Side-chain replacements in a minibinder for a bacterial HIT domain-containing protein

The target was a bacterial HIT domain-containing protein with this sequence: MSTPACKACVGTWPDRSHLIADCELTRAYLHDDQFFPGWTVLVLKRHATELFHLSRDERSRLMEEVSGVAALLAQKWQAVKINYELLGNQLPHIHWHLIPRLPQDPAPLEPVWRIAHEPVRLAPDALASEIDRLRKIWPFHPNQSPVNL

The starting binder was a helical minibinder of 94 residues: MLDPSLERAFRRVFRILRRAARAPDSKKGAKRAIREFKKALRIAARIYERAGERKLARAFRAMAKNYDNPPAQTRASARILIVVLSKLRRELRR

In silico complex, binder last:
């Protein structure tokens, strides 16, 4: 049961126009700012705020989704590294940031939060096109066996 | 301190990246930004190879091969890569 105060539960965050796909336990969205190309947010479908609140089975399945999406992003953007960030200070509802770090990264040894930059917002048609391409190669489907990674 | 051919590669890639960053917001400008940026990625790969950065050189080449990011990201990436390569050039001139 979602809480009335949780933006992720009520669906007001992330922006629905950025939704890539449902996985079994998460929904995947392109991050609003695409300065770091391919930055993706996986939002847990049910309300939980800490990994240790999840069952062992839930944590295992969650990590399979995180790993599978990260592998897709690394290949699509030819990332040098994926950063995996589970924070939650502003919104405690479990959500993972998966951030491809590319060869042209301006400060590859710094977390993205320390890198000042002008946001890159995709126009609606470019955004829809990127989402469509990601859906076609998406590694998971909510009601079927995991696709081969 | 830099080899003259390597200095020429830096001058060429900066010129190309400035063209990509400045490409107009039109269909023709979008194609130009992507085309120019891919060319710059291949030059950057050669620069990093000469600098002994084999892993980065391979990453730049791989990125260039199938590059099709949106024009706004491409223009931003071009501006970023100018800064990144400027830092590399300064380090190599030491």
């Amino acid at each position: 049961m979602s809480t009335p105060a949780c933006k992720a539960c009520v669906g007001t965050w992330p922006d629905r126009s950025h939704l890539i796909a449902d996985c079994e336990l998460t929904r995947a969205y392109l991050h609003d700012d695409q300065f770091f190309p391919g930055w993706t947010v996986l939002v847990l479908k049910r309300h939980a705020t800490e990994l240790f609140h999840l069952s062992r089975d839930e944590r295992s399945r969650l990590m399979e989704e995180v790993s599978g999406v990260a592998a897709l992003l690394a290949q699509k953007w030819q990332a040098v590294k994926i950063n995996y960030e589970l924070l939650g200070n502003q919104l405690p509802h479990i959500h993972w940031h998966l951030i491809p770090r590319l060869p042209q990264d301006p400060a590859p040894l710094e977390p993205v939060w320390r890198i000042a930059h002008e946001p890159v917002r995709l126009a609606p048609d470019a955004l829809a096109s990127e989402i469509d391409r990601l859906r076609k190669i998406w590694p998971f489907h909510p009601n079927q066996s995991p696709v081969n990674l | 301190m830099l080899d003259p051919s390597l200095e020429r590669a830096f001058r060429r890639v900066f010129r190309i990246l400035r063209r990509a960053a400045r490409a107009p917001d039109s269909k023709k400008g979008a194609k130009r930004a992507i085309r120019e940026f891919k060319k710059a990625l291949r030059i950057a790969a050669r620069i990093y190879e000469r600098a002994g950065e084999r892993k980065l050189a391979r990453a730049f080449r791989a990125m260039a091969k199938n590059y099709d990011n949106p024009p706004a990201q491409t223009r931003a990436s071009a501006r970023i890569l100018i800064v990144v390569l400027s830092k590399l050039r300064r380090e190599l001139r030491r």

All the structures and binding effects described here were computed, and none was measured.

The site consisted mostly of target loops. The binder's third helix lay against target Q78, P103 and Q104. The loop after it reached target W77, L122, E130 and R133, and the fourth helix met target Q34, F35, P37, Q104 and P106. Each design was built from, and compared with, the best one so far, called the parent sequence.

The first design combined F to Q at position 60, D to Y at position 68 and I to T at position 80, and it was expected to be a much weaker binder. In the parent, F60 had rested on target P103 and Q104, D68 had formed a salt bridge with target R133, and I80 had covered target F35 and P106. No reliable complex emerged. Losing nonpolar surface and a charge pair together may explain that, but no single replacement could be blamed.

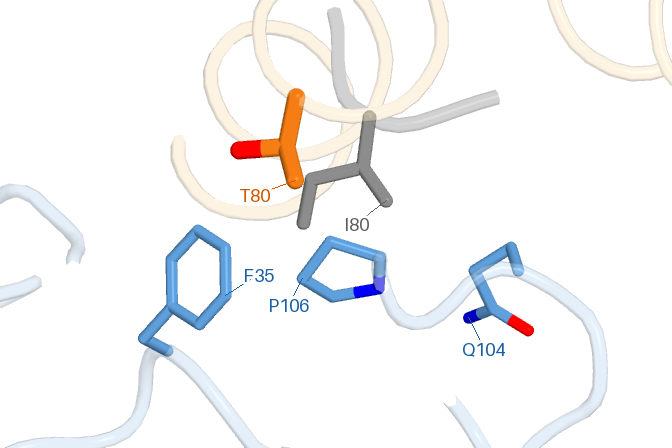
I to T at binder position 80, with the old side chain gray, the new one orange, and target F35, Q104 and P106 blue. These views use one predicted model apiece and draw its polar contacts as dashes; only those that persist from model to model count as bonds in the text.

Replacing Q with I at position 73, in the fourth helix, was predicted to stabilize the complex. The glutamine had hydrogen-bonded to target Q34 and touched P37. Isoleucine gave up those bonds and settled against target Q34, P37 and L122, while binder N66 reached target Q78 and binder A76 reached target V120. A nonpolar group between proline and leucine was apparently worth more than the hydrogen bonds. This became the parent sequence.

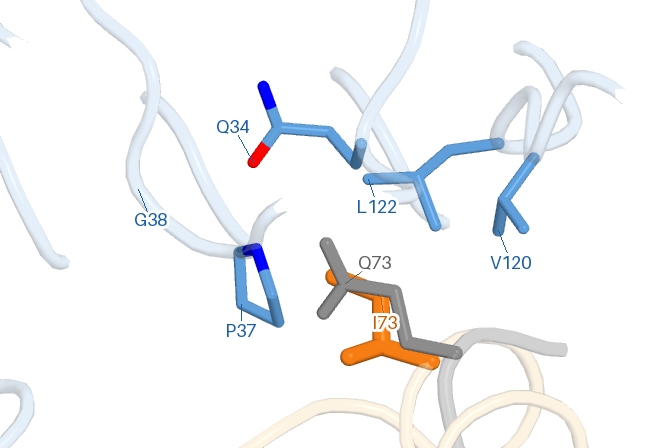
Q to I at binder position 73, among target Q34, P37, V120 and L122.

L to V at position 56, in the third helix, left predicted binding about the same and was not kept. The shorter valine lost leucine's steady contact with target P103, which suggested that this contact contributed little.

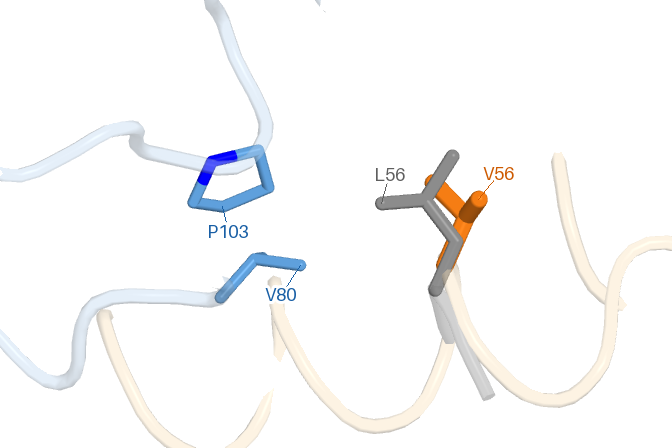
L to V at binder position 56, near target V80 and P103.

Further along that helix, M to L at position 63 was predicted to destabilize the complex. Methionine had lain across target P103 and Q104, whereas leucine met Q78 and P103, and binder P70 lost touch with target E130. The long, flexible methionine probably fitted here better than a branched chain, and it stayed.

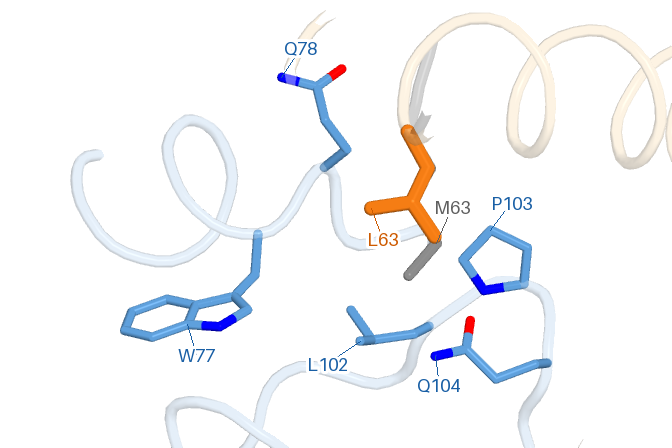
M to L at binder position 63, beside target Q78, P103 and Q104.

A much weaker binder was expected from combining F to D at position 60, A to G at position 76 and K to L at position 87. The old side chains had met target P103 and Q104, touched V120 and grazed P106, respectively, and the new design could not be placed with confidence. A charge beside proline or a helix-loosening glycine might have been costly, but the effects were not separated.

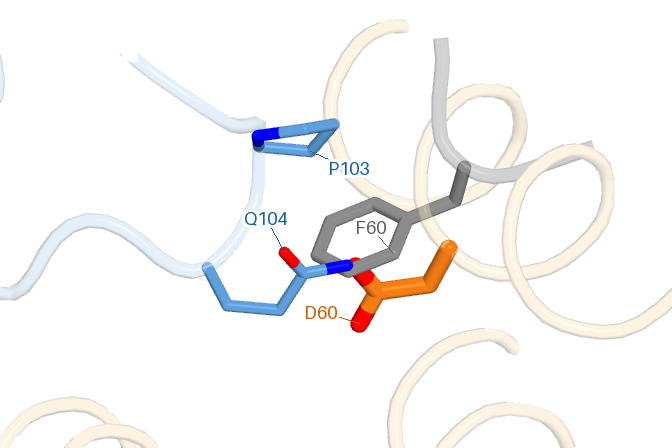
F to D at binder position 60, beside target P103 and Q104.

F to H at position 60, in the third helix, made little difference to predicted stability. Histidine held on to target P103 but not Q104. Binder M63 gained target L102, while binder N66 and V84 lost target Q78 and P106. A smaller, more polar ring seemed adequate, though the parent sequence kept F60.

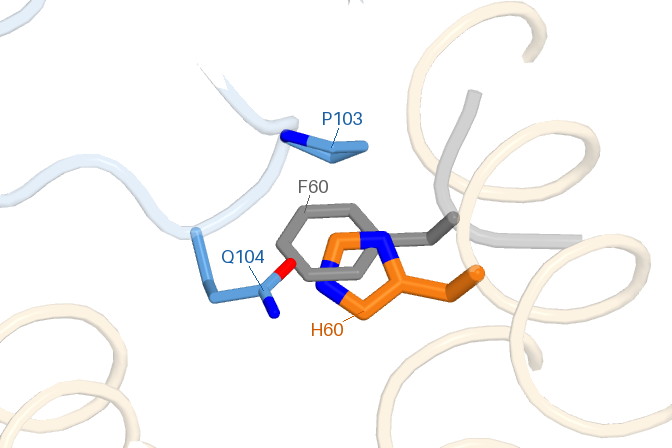
F to H at binder position 60, beside target P103 and Q104.

The next design carried A to L at position 62, I to K at position 73 and I to A at position 80, which together were predicted to destabilize the complex severely. Binder A62 had touched target Q78, and the two isoleucines had covered the target's surface around P37 and F35. No dependable arrangement was found. Charging one largely nonpolar patch and uncovering another were plausible causes, though neither was tested alone.

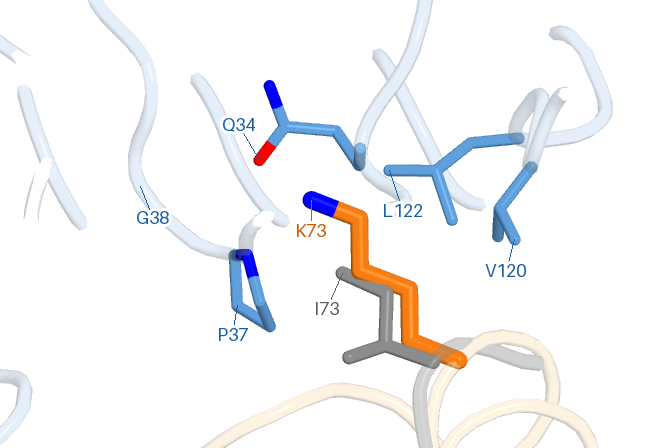
I to K at binder position 73, laid onto the parent's pose near target Q34, P37 and L122.

With S to Y at position 77, in the fourth helix, the design was expected to be a far weaker binder. Serine had only brushed target P37 and Q104, and with tyrosine no trustworthy binding position remained. The gap was probably too narrow for a large ring.

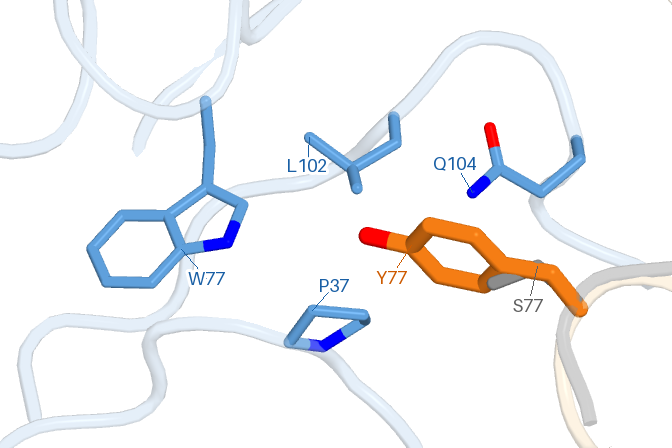
S to Y at binder position 77, among target P37, W77, L102 and Q104.

Together, A to R at position 30, P to S at position 70 and S to A at position 77 were predicted to destabilize the complex. Position 30, in the second helix, had no steady target contact before or after. In the loop, proline had leaned on target E130, while serine only skimmed E130 and R133, and the backbone of binder D68 lost its hydrogen bond to target R133. Binder A77 merely grazed target Q104. The parent sequence stood.

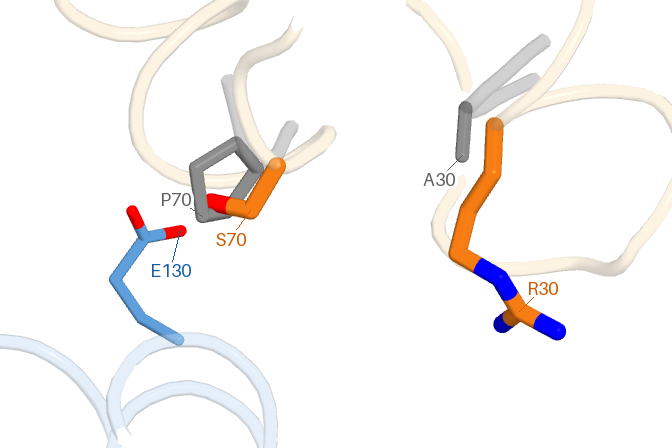
P to S at binder position 70 and A to R at position 30, with target E130.

On its own, P to S at position 70 left the expected binding roughly unchanged and was not adopted. The contact with target E130 loosened again, and the same backbone hydrogen bond disappeared. The previous setback therefore probably involved the replacements at 30 or 77, although the contacts did not show how.

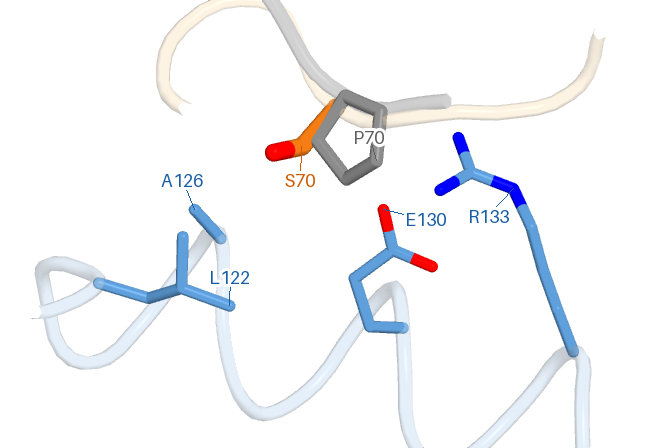
P to S at binder position 70, near target L122, E130 and R133.

I to H at position 80, in the fourth helix, was predicted to stabilize the complex greatly. Histidine met the same target residues as isoleucine, namely F35, Q104 and P106, but contacts shifted elsewhere. Binder S77 gained a hydrogen bond to target Q104, and binder M63 and I73 reached target Q78 and W77. Meanwhile binder N66 left target Q78, D68 lost its salt bridge, and N69 lost its hydrogen bond to target W77. A flat, partly polar ring may have suited the mix of aromatic, amide and proline neighbors and let the binder settle differently. This became the parent sequence.

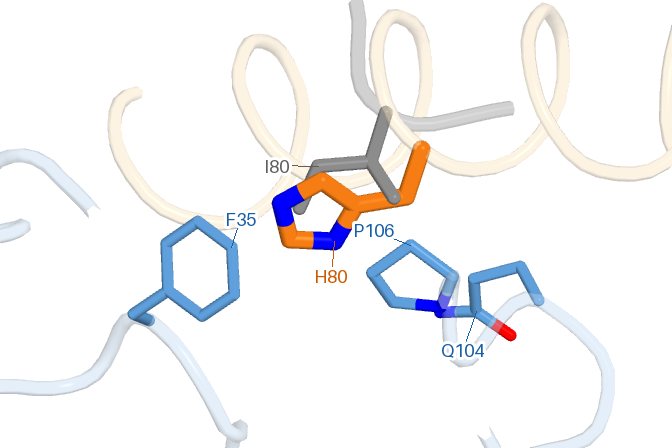
I to H at binder position 80, against target F35, Q104 and P106.

In the loop, P to W at position 70 was expected to give a much weaker binder. Proline had sat against target L122 and E130, and tryptophan yielded no credible complex. Since serine had been tolerated, excess bulk was a likelier cause than the loss of proline's rigidity.

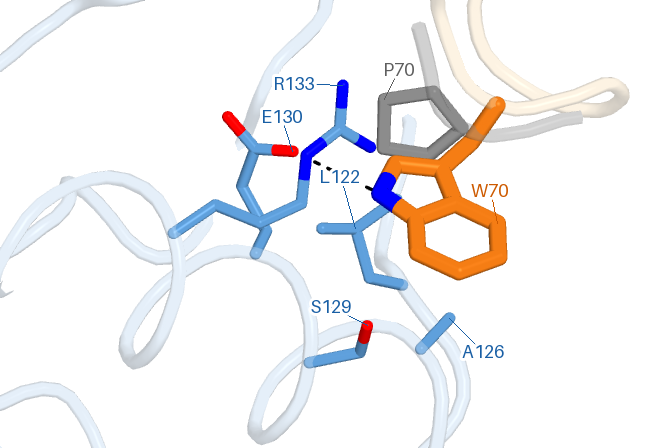
P to W at binder position 70, near target L122, A126, E130 and R133.

A design with A to H at position 59, N to A at position 69 and A to V at position 76 was expected to be a stronger binder. In the third helix, H59 kept alanine's contact with target P103, added target V80 and hydrogen-bonded to the backbone of target Q78. In the loop, A69 touched target W77 as asparagine had. In the fourth helix, V76 kept target V120 and added F35. Binder D68 regained its salt bridge, while binder S77 parted from target Q104. The larger side chains may have filled spare room, but the credit belonged to the set, and all three entered the parent sequence.

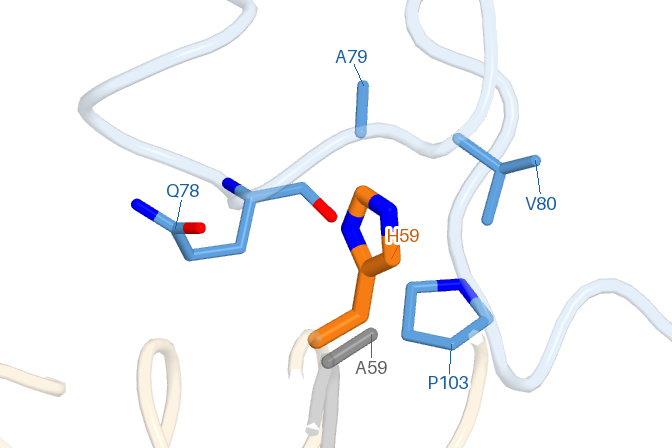
A to H at binder position 59, beside target Q78, V80 and P103.

F to M at position 60 was predicted to be about neutral and was not retained. Like histidine earlier, methionine touched target P103 without Q104, so an aromatic ring appeared unnecessary.

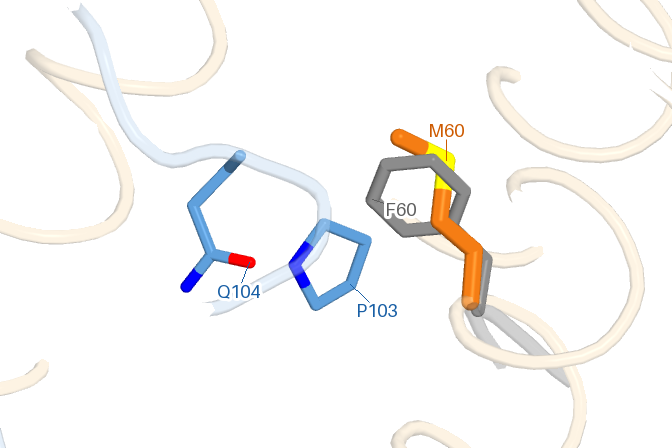
F to M at binder position 60, beside target P103 and Q104.

V to F at position 83, in the fourth helix, was expected to make the binder neither stronger nor weaker. Phenylalanine pressed on target P106, which valine had hardly reached, but binder K87 lost its hydrogen bond to that residue's backbone. The two effects may have cancelled, and valine stayed.

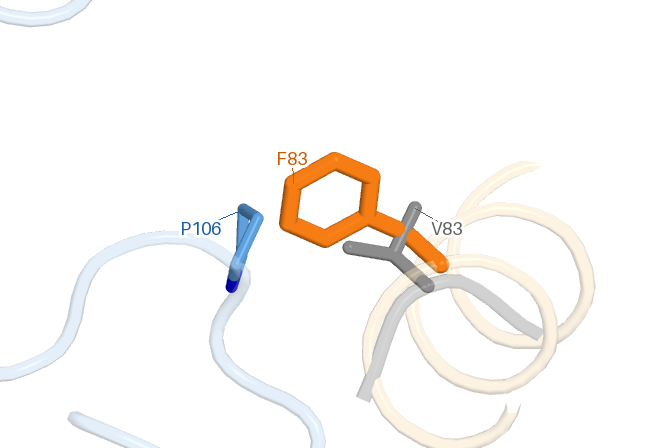
V to F at binder position 83, beside target P106.

The best design overall carried H59, A69, I73, V76 and H80, and it was expected to be a much stronger binder than the start: MLDPSLERAFRRVFRILRRAARAPDSKKGAKRAIREFKKALRIAARIYERAGERKLARHFRAMAKNYDAPPAITRVSARHLIVVLSKLRRELRR

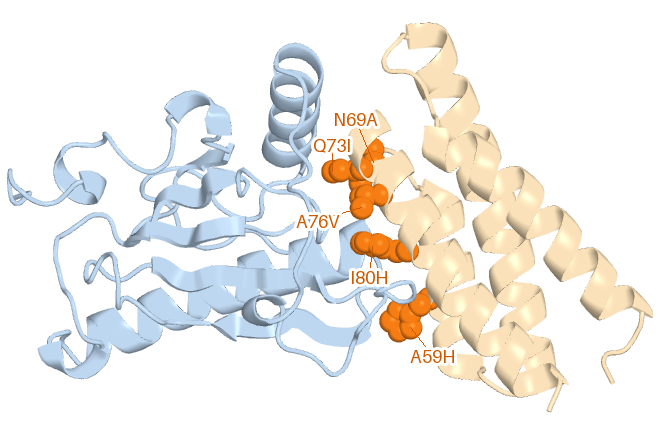
The whole final complex, with the target pale blue, the binder pale orange and the side chains that differ from the start as orange spheres.

For this target, the predictions favored a binder with histidine at 80, against target F35, Q104 and P106, and nonpolar isoleucine at 73, against target P37, W77 and L122. They preferred flexible methionine to leucine at 63. As a group, they favored hydrogen-bonding histidine at 59, small alanine at 69 and nonpolar valine at 76. Binder D68 paired with target R133 in the best design, though that salt bridge appeared dispensable, and position 60 accepted phenylalanine, histidine or methionine against target P103. The predictions argued against bulky rings at binder positions 70 and 77 and, less certainly because the replacements came in groups, against charges at 60 or 73 and small side chains at 80.